# Antibody Fv variants against a penicillinase repressor

The target is a penicillinase repressor from Lachnospiraceae.

Target sequence: MKKLTKKQVEIMKIFWASEHPLAASDILKLDESMNINTIRASIQSLLKADYIEVAGIEHRGNVLARTYTSKIKIEEYIISNFAGINNKISKKSLVTQFIKNEEDEEVINELEQELKHRKEILAKKRDN

Starting Fv, numbered sequentially along each chain: VH: QVQLQQWGAGLLKPSETLSLTCAVYGGSFTAYYYSWIRQPPGKGLEWIGEIINEENTNYNPSLKSRVTMSVDTSKNQFSLKVSSVTAADTAVYFCARAPFDRIELDVWGKGTTVTVSS VL: QSVLTQPPSASGTPGQRVSISCSGSSSNIGALSVWWYQQLPGTAPKLLIFDNNQRPSGVPDRFSGSKSGTSASLAISGLRSEDEADYYCAAVDSSTLHTVFGTGTKVTVL

This is the structural model for those sequences.
């Protein structure tokens, strides 16, 4: 997975937080400190890197604009970027830290079910 | 002023590959959608497709199996190839562009006449 | 695939008003905005109207556009000999995101 620049990551965070496709002008409204030409250039780079895709065409004010949506999840990016930086950092240690700090019992229960399901899948692979 | 200049072979035989190139002068190449449009003699405009890069193309379904577009950012150029041409591909071919976040083509090349012999 | 339908020709004398219709469908003109191109003889098309009725800088205000339902119209008021050209409407199909052009209208100044 291609490593993104700091500005490209900032724009991806906006896409990941959105429930709906975004136009370049929507990103500018969400962060007015950005320059529209920088947003356009970043979108072009993110399209080339296959991080986002064209979702449609919608009105924005008195113009038609292309809208975009994320193709990858933030979790996928974080995992890929983390592994690329340091292969010796323990995923076990990082995950254990997040679990230790998690206070939402429903999240813990969901993680337990995923672990059970994953253990069953791995057990089936060994028996074949 | 931004200008699109286009060139390529104007006379082809059936089954050959049409190849046209368009270059951007007097402005930025990046942050635009680039398009090809054709106009058969005495007829209207037909959209061929658009490109940002080779991974982000949108082609007219009636031509998609024969069309390839490409971009060379180092030369500020984009290109069209149409394979297996016939007399039906005889037309004036235009390159054009729109700002990345817009759809209306606002800058056009002057056109290249392509004739496919019978 | 789809085509926007225009009359093949329209004519008027200098100073008259000429209107050009553009008929589409619910998936293009009915869903999204229309724009217009002027093509003078032997030249490339030039953007004349965008977003139904907006004029780019440099386009005279005697050119105007409108849209209603699945149809659009271009009007030329105060017709001049230099307006003799082909005119094309255009839209995007909302489902395929493909550009669709009208069949074209040749305007003749009598």
């Amino acid at each position: 997975m291609k490593k993104l620049t700091k500005k490209q990551v900032e724009i991806m965070k906006i896409f990941w937080a959105s429930e709906h496709p975004l136009a370049a002008s929507d990103i500018l409204k969400l962060d007015e400190s950005m320059n529209i030409n920088t947003i356009r250039a970043s979108i072009q780079s993110l399209l080339k890197a296959d991080y986002i895709e064209v979702a449609g065409i919608e009105h924005r004010g008195n113009v038609l604009a292309r809208t975009y949506t994320s193709k990858i999840k933030i979790e996928e990016y974080i995992i890929s970027n983390f592994a690329g930086i340091n292969n010796k950092i323990s995923k076990k240690s990082l995950v254990t830290q997040f679990i230790k700090n998690e206070e939402d019992e429903e999240v813990i229960n969901e993680l337990e079910q995923e672990l059970k399901h994953r253990k069953e899948i791995l057990a089936k692979k060994r028996d074949n | 002023q931004v200008q699109l200049q286009q060139w390529g072979a104007g006379l082809l035989k059936p089954s050959e590959t049409l190849s046209l190139t368009c270059a951007v002068y007097g402005g930025s190449f990046t942050a635009y959608y680039y398009s090809w449009i054709r106009q058969p003699p005495g007829k209207g405009l037909e959209w061929i497709g658009e490109i940002i890069n080779e991974e982000n193309t949108n082609y007219n379904p009636s031509l998609k199996s024969r069309v390839t577009m490409s971009v060379d950012t180092s030369k500020n150029q984009f290109s069209l190839k149409v394979s297996s041409v016939t007399a039906a591909d005889t037309a004036v071919y235009f390159c054009a562009r729109a700002p990345f976040d817009r759809i209306e083509l606002d800058v056009w090349g002057k056109g290249t006449t392509v004739t496919v012999s019978s | 695939q789809s085509v926007l339908t225009q009359p093949p020709s329209a004519s008027g004398t200098p100073g008259q008003r000429v209107s050009i219709s553009c008929s589409g469908s619910s998936s293009n003109i009915g869903a999204l905005s229309v724009w217009w191109y002027q093509q003078l003889p032997g030249t490339a098309p030039k953007l004349l109207i965008f977003d139904n009725n907006q004029r780019p800088s440099g386009v005279p205000d005697r050119f105007s556009g409108s849209k209603s339902g699945t149809s659009a119209s271009l009007a030329i008021s105060g017709l001049r000999s230099e307006d003799e050209a082909d005119y094309y409407c255009a839209a995007v199909d909302s489902s395929t995101l493909h550009t669709v052009f009208g069949t074209g209208t040749k305007v003749t100044v009598l």

All structures and binding outcomes here are computed predictions of interface quality, and none has been tested by experiment.

## Trial 1. Heavy-chain N56I

Heavy-chain N56I, in CDR-H2, scores below the starting design, which serves as the initial reference. The asparagine rests against target L47 and hydrogen bonds to its backbone. An isoleucine side chain cannot form that bond, but the variant has no reliably modelled complex, so this explanation is only an inference. The asparagine is retained.

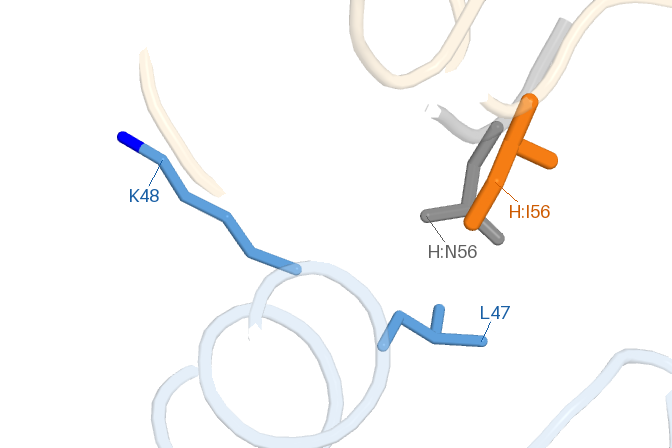
Heavy-chain N56I beside target L47 and K48, with the old side chain in gray, the new one in orange and target residues in blue. Dashes in these pictures mark polar contacts in a single prediction; the text follows the consensus of the predictions, so the two can differ.

## Trial 2. Heavy-chain Y33S

The CDR-H1 replacement heavy-chain Y33S is predicted to be tolerated, scoring about level with the reference. The tyrosine lies against target R66, which the short serine hardly reaches. Heavy-chain I52 and D101 pick up contacts with that arginine and may compensate, while heavy-chain N53 and N56 lose their hold on target K48 and L47, respectively. The reference is unchanged.

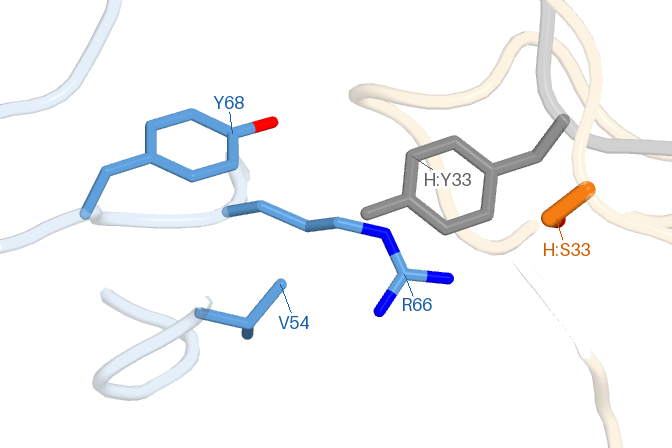
Heavy-chain Y33S with target V54, R66 and Y68.

## Trial 3. Heavy-chain A31S and light-chain L32Q

With heavy-chain A31S in CDR-H1 and light-chain L32Q in CDR-L1, predicted affinity is lower. In the reference, the alanine hydrogen bonds to target Q44 through its backbone, and the leucine covers target I57 and L64. Serine could in principle keep a backbone bond, whereas polar glutamine seems a poor partner for aliphatic side chains. The variant cannot be placed with confidence, however, and neither replacement is tested alone. Both are dropped.

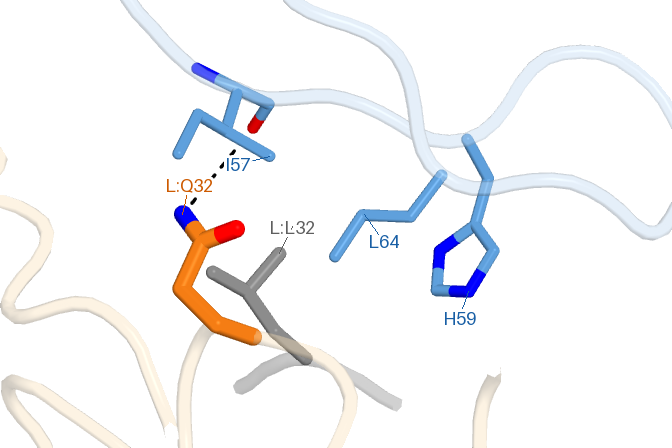
Light-chain L32Q near target I57, H59 and L64.

## Trial 4. Heavy-chain I103V and light-chain S33Q

Combining heavy-chain I103V in CDR-H3 with light-chain S33Q in CDR-L1 is predicted to boost binding. Valine keeps the isoleucine's contacts with target I57, L64 and R66 and adds a main-chain hydrogen bond to the backbone of L64, perhaps because a shorter side chain lets the loop settle closer. The glutamine trades the serine's hydrogen bond to target H59 for packing against it, and still touches L64.

Elsewhere, light-chain W35 comes into contact with target L64, and heavy-chain F100 loses its backbone hydrogen bond to target Y68. The gain cannot be assigned to either replacement, and both enter the new reference.

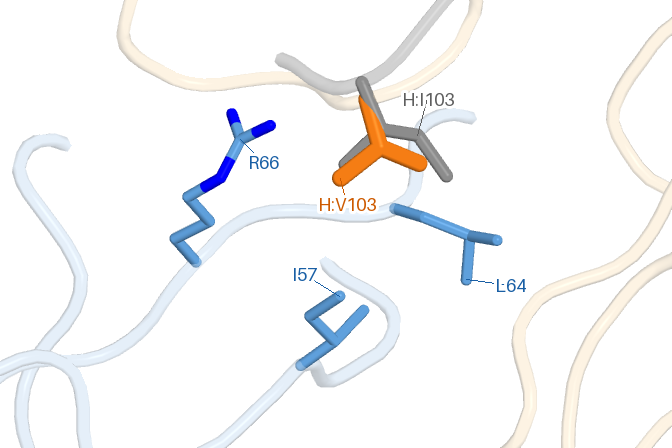
Heavy-chain I103V among target I57, L64 and R66.

## Trial 5. Heavy-chain I52L and V103P

Heavy-chain I52L and V103P together are strongly disfavored by the calculation. The CDR-H2 isoleucine contacts target Q44 and L47, while the CDR-H3 valine sits among target I57, L64 and R66 and bonds to the L64 backbone. Proline lacks an amide hydrogen and restricts the main chain, so it could disrupt this pairing, although the different branching of leucine may also matter. No dependable structure is available to distinguish these possibilities, and the reference stands.

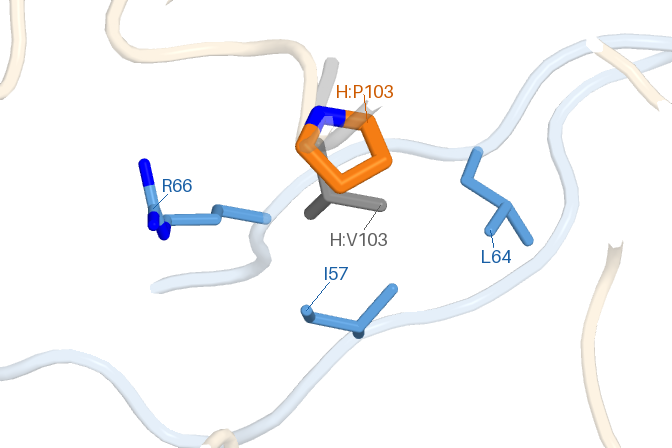
Heavy-chain V103P with target I57, L64 and R66.

## Trial 6. Heavy-chain E104P

Heavy-chain E104P, in CDR-H3, is predicted to be highly damaging. The glutamate hydrogen bonds to the backbone of target L64 in the reference. Proline would remove that polar side chain and constrain the loop next to heavy-chain V103, which pairs with the same target residue. Both causes are conjectural because the variant's binding mode is uncertain. The glutamate stays.

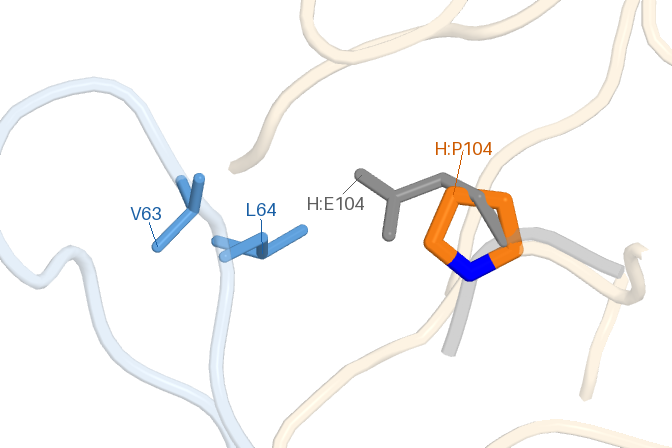
Heavy-chain E104P next to target V63 and L64.

## Trial 7. Heavy-chain E50Q and R102N

Predicted affinity is far lower for heavy-chain E50Q in CDR-H2 combined with heavy-chain R102N in CDR-H3. The glutamate forms a salt bridge with target R66, and the binder's arginine leans on target V63 while its backbone bonds to R66. Neutral glutamine cannot preserve the charge pair, and asparagine offers little nonpolar surface to V63. Either loss could contribute, but the calculation yields no trustworthy complex. Neither replacement is carried forward.

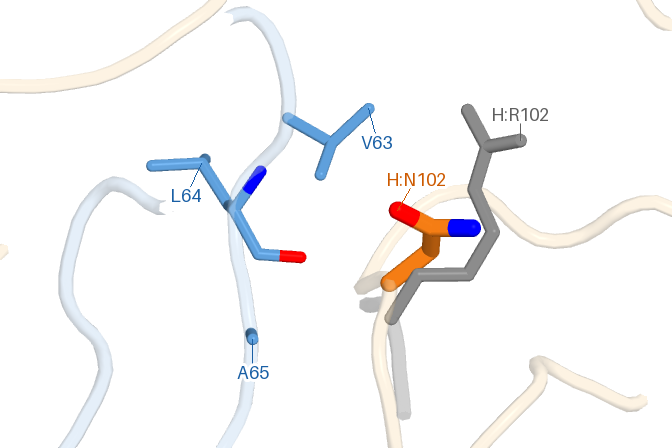
Heavy-chain R102N alongside target V63, L64 and A65.

## Trial 8. Heavy-chain F100L and light-chain Q33S

Heavy-chain F100L, paired with the reversion light-chain Q33S, scores above the reference. In CDR-H3, the phenylalanine contacts target I43, Q44, L47 and Y68. Leucine gives up L47, reaches target R40 and restores the backbone hydrogen bond to Y68, which suggests that this patch does not require an aromatic ring. The light-chain serine hydrogen bonds to target H59 through both side chain and backbone, where glutamine only made packing contact.

Heavy-chain A31 also meets target R40, although the bond between heavy-chain V103 and target L64 is absent from this model. The replacements are adopted together, with their separate contributions unresolved.

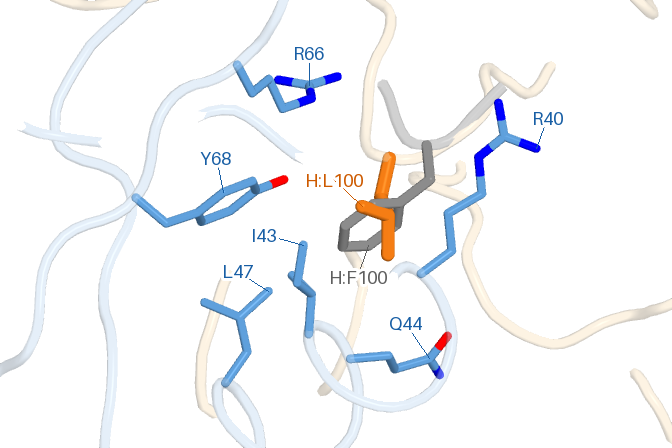
Heavy-chain F100L with target R40, I43, Q44, L47, R66 and Y68.

## Trial 9. Heavy-chain L100M and light-chain L32A

Heavy-chain L100M with light-chain L32A leaves predicted affinity essentially unchanged. Methionine keeps the contacts with target R40, I43 and Q44 and the backbone bond to Y68, but no longer packs against that tyrosine. The alanine only grazes target I57 and L64, which also lose contact with heavy-chain V103 and light-chain W35, respectively. New hydrogen bonds from heavy-chain I52 and N53 to target Q44 may offset the thinner packing. The reference is kept.

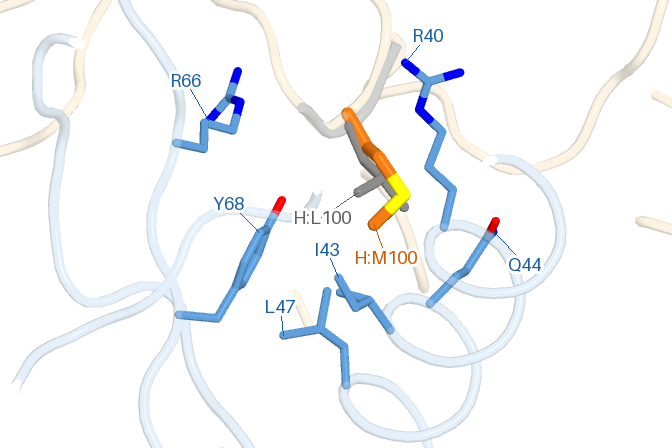
Heavy-chain L100M amid target R40, I43, Q44, L47, R66 and Y68.

## Trial 10. Heavy-chain L100G and E104F

The calculation disfavors the CDR-H3 pair heavy-chain L100G and E104F. Glycine gives up the leucine's packing against target I43, Q44 and Y68 and the backbone bond to Y68, leaving a marginal contact with R40. The phenylalanine finds no stable partner, whereas the glutamate brushed target L64. Light-chain S33 also loses a hydrogen bond to target H59, and light-chain W35 parts from L64. Removing the leucine side chain is a plausible cause, though it is not tested separately, and the pair is discarded.

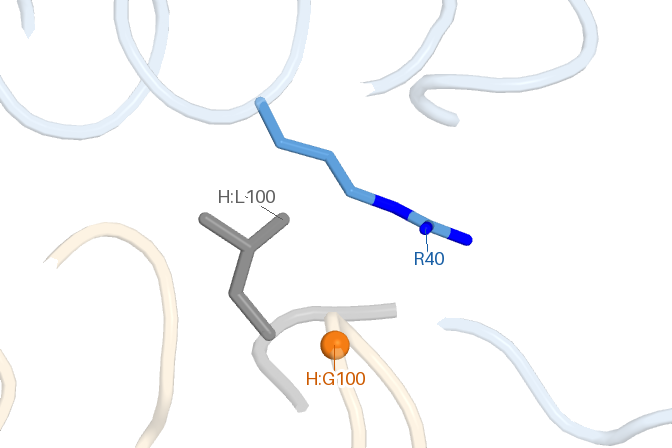
Heavy-chain L100G near target R40, with the old binder superimposed on the new pose.

## Trial 11. Heavy-chain I52H and light-chain D51S

A variant carrying heavy-chain I52H and light-chain D51S scores far below the reference. Histidine touches target Q44 and L47 as isoleucine did, and the CDR-L2 serine keeps the aspartate's contact with target N62 while adding a bond to its backbone. These local contacts do not explain the drop. The cost may be indirect, since heavy-chain A31 and L100 both separate from target R40, and the leucine also stops packing against target Y68. Neither replacement is retained.

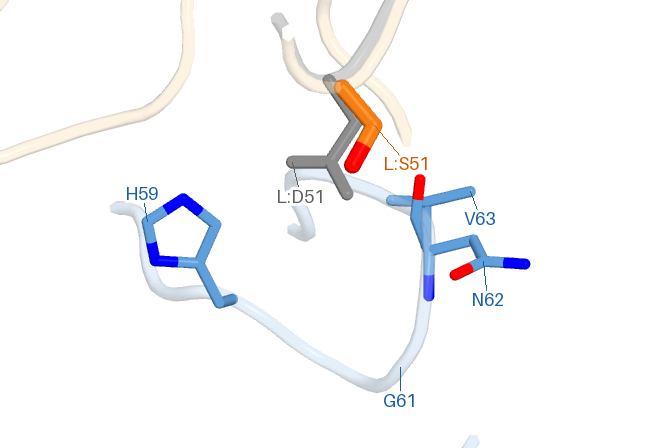
Light-chain D51S beside target H59, G61, N62 and V63.

## Trial 12. Light-chain S33V

Light-chain S33V is predicted to diminish binding sharply. Serine hydrogen bonds to target H59 and fits against both H59 and L64, but valine retains only L64. Light-chain W35 also loses target L64, while light-chain D51 gains target V63. Both serine and the earlier glutamine are polar and reach the histidine, so a branched, nonpolar side chain appears ill suited to this spot. Serine remains in the reference.

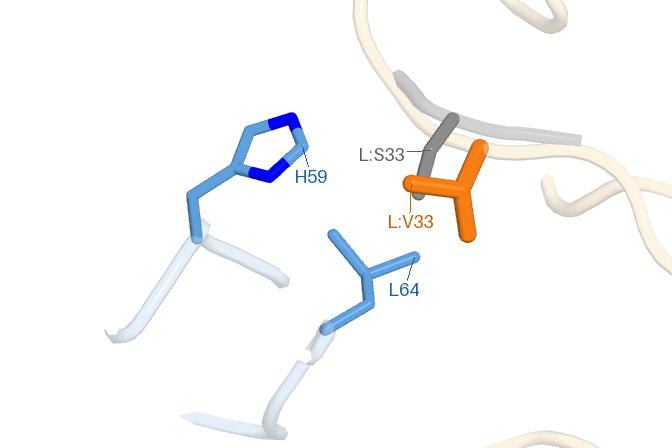
Light-chain S33V with target H59 and L64.

## Trial 13. Light-chain V92A

In CDR-L3, light-chain V92A is predicted to be advantageous. Valine presses against target I57, whereas alanine scarcely meets it, and no other contact changes. The contacts therefore offer no clear explanation. One possibility is that the smaller residue eases crowding around I57, which several binder loops approach. The variant becomes the reference.

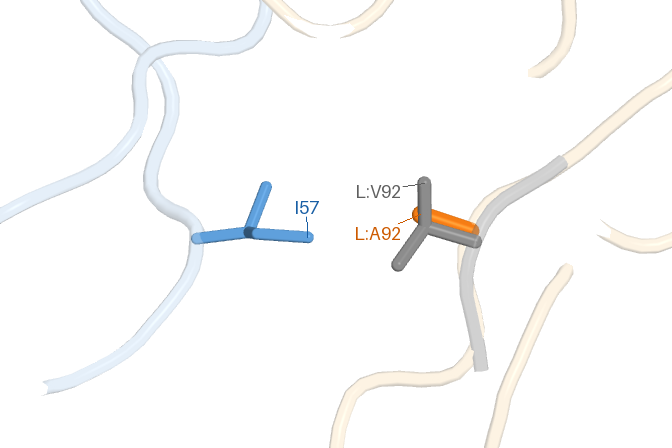
Light-chain V92A next to target I57.

## Trial 14. Heavy-chain N53Y

Predicted affinity is lower with heavy-chain N53Y in CDR-H2. The asparagine simply rests on target K48, while tyrosine contacts both L47 and K48 and hydrogen bonds to their backbones. Its neighbors, however, lose interactions: heavy-chain I52 its packing against target L47, heavy-chain N56 its bond to the L47 backbone, and heavy-chain E55 its salt bridge with target K48. The bulky ring seems to displace more than it supplies, and the asparagine is kept.

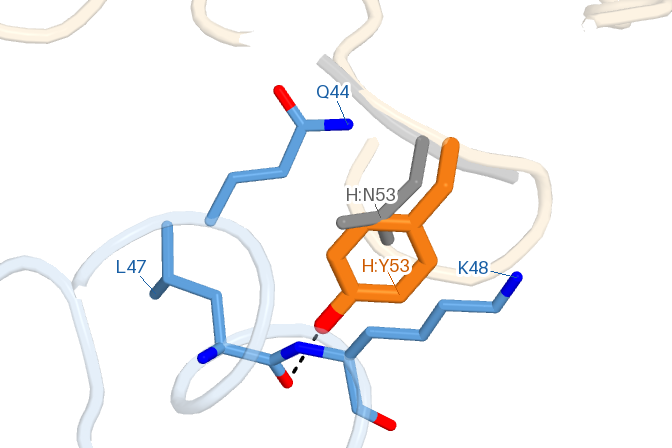
Heavy-chain N53Y by target Q44, L47 and K48.

## Trial 15. Heavy-chain V103N

Heavy-chain V103N is heavily disfavored by the calculation. In the current reference, valine nestles among target I57, L64 and R66 and again shows the main-chain bond to L64. Asparagine would put a polar amide in largely nonpolar surroundings, probably with little to repay the loss of its bound water. This remains an inference, as no convincing arrangement of the complex emerges. The valine is retained.

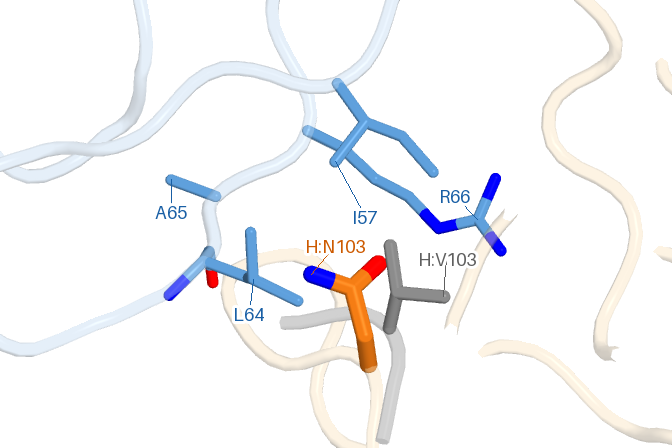
Heavy-chain V103N with target I57, L64, A65 and R66.

## Trial 16. Heavy-chain R102M

With heavy-chain R102M, predicted affinity is higher. Methionine preserves both the packing against target V63 and the backbone hydrogen bond to target R66, neither of which needs a charge. A long neutral side chain may better suit a nonpolar partner on a surface that already carries arginines. In addition, the backbone of heavy-chain L100 bonds to target R66 and heavy-chain E104 meets target V63, although heavy-chain N56 loses its bond to target L47. The replacement is carried forward.

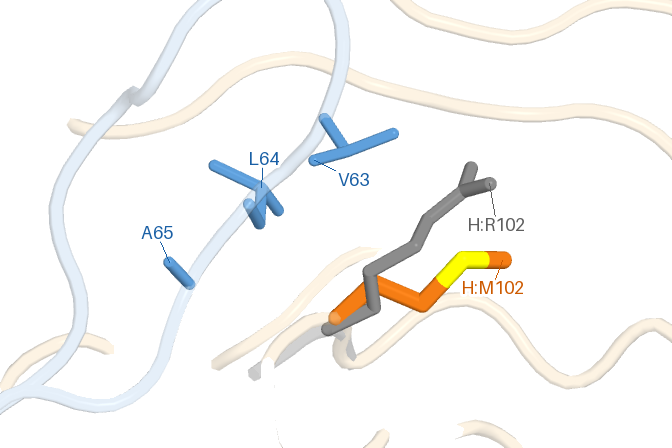
Heavy-chain R102M alongside target V63, L64 and A65.

## Trial 17. Heavy-chain Y33S

Applied to the current reference, heavy-chain Y33S is predicted to be severely damaging. Serine replaces the tyrosine's packing against target R66 with a hydrogen bond. Heavy-chain I52 loses target Q44, heavy-chain E55 loses its salt bridge to target K48, and heavy-chain L100 exchanges target R40 for Q44. New bonds from heavy-chain N56 to target L47 and from heavy-chain P99 to target R66 apparently fail to compensate.

The same replacement is tolerated in trial 2, so the value of the ring seems to depend on the surrounding sequence. The tyrosine stays.

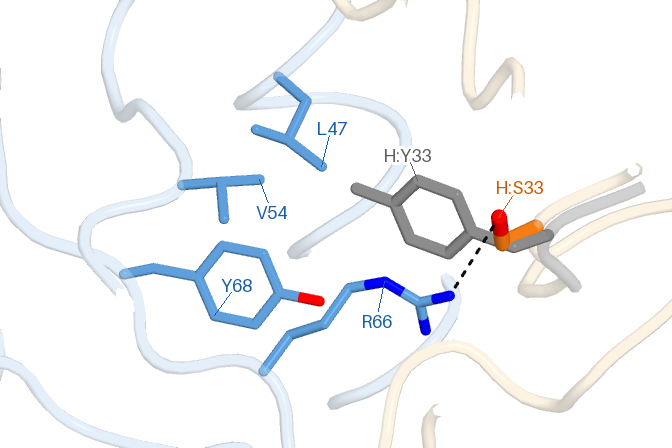
Heavy-chain Y33S with target L47, V54, R66 and Y68.

## Final design

The best design is the variant from trial 16, which scores far above the start. It carries heavy-chain F100L, R102M and I103V, together with light-chain V92A.

Final sequence: VH: QVQLQQWGAGLLKPSETLSLTCAVYGGSFTAYYYSWIRQPPGKGLEWIGEIINEENTNYNPSLKSRVTMSVDTSKNQFSLKVSSVTAADTAVYFCARAPLDMVELDVWGKGTTVTVSS VL: QSVLTQPPSASGTPGQRVSISCSGSSSNIGALSVWWYQQLPGTAPKLLIFDNNQRPSGVPDRFSGSKSGTSASLAISGLRSEDEADYYCAAADSSTLHTVFGTGTKVTVL

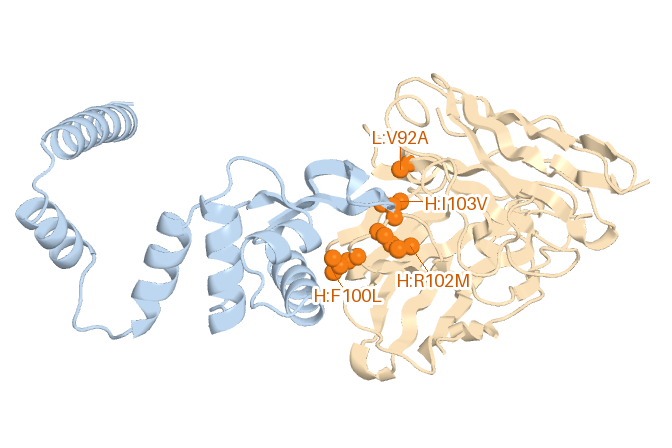
The whole final complex, with the target in pale blue, the binder in pale orange and side chains that differ from the start as orange spheres.

## What the target wants from a binder

The predictions favor a CDR-H3 that combines aliphatic packing with backbone hydrogen bonds to target L64, R66 and Y68. Heavy-chain position 100 suits a medium-sized nonpolar residue against target R40, I43 and Y68. Methionine suits heavy-chain position 102, beside target V63, and valine suits position 103, among target I57, L64 and R66. Light-chain L32, W35 and L97 extend the nonpolar cover over target I57 and L64, with alanine preferred to valine at light-chain position 92.

Around this core, the favored design pairs heavy-chain E50, E55 and D101 with target R66, K48 and R40, respectively. It also keeps the ring of heavy-chain Y33 on target R66, nonpolar heavy-chain I52 on target Q44 and L47, and small, polar light-chain S33 at target H59.

The calculations argue against proline or asparagine where tried at heavy-chain positions 103 and 104, tyrosine at heavy-chain 53, isoleucine at heavy-chain 56 and valine at light-chain 33. Proline at heavy-chain 103, glycine at 100 and loss of the charge at 50 are disfavored only as members of pairs, so the evidence against them is weaker. Overall, the predictions favor side chains that fit without displacing their neighbors over those that merely add contacts of their own.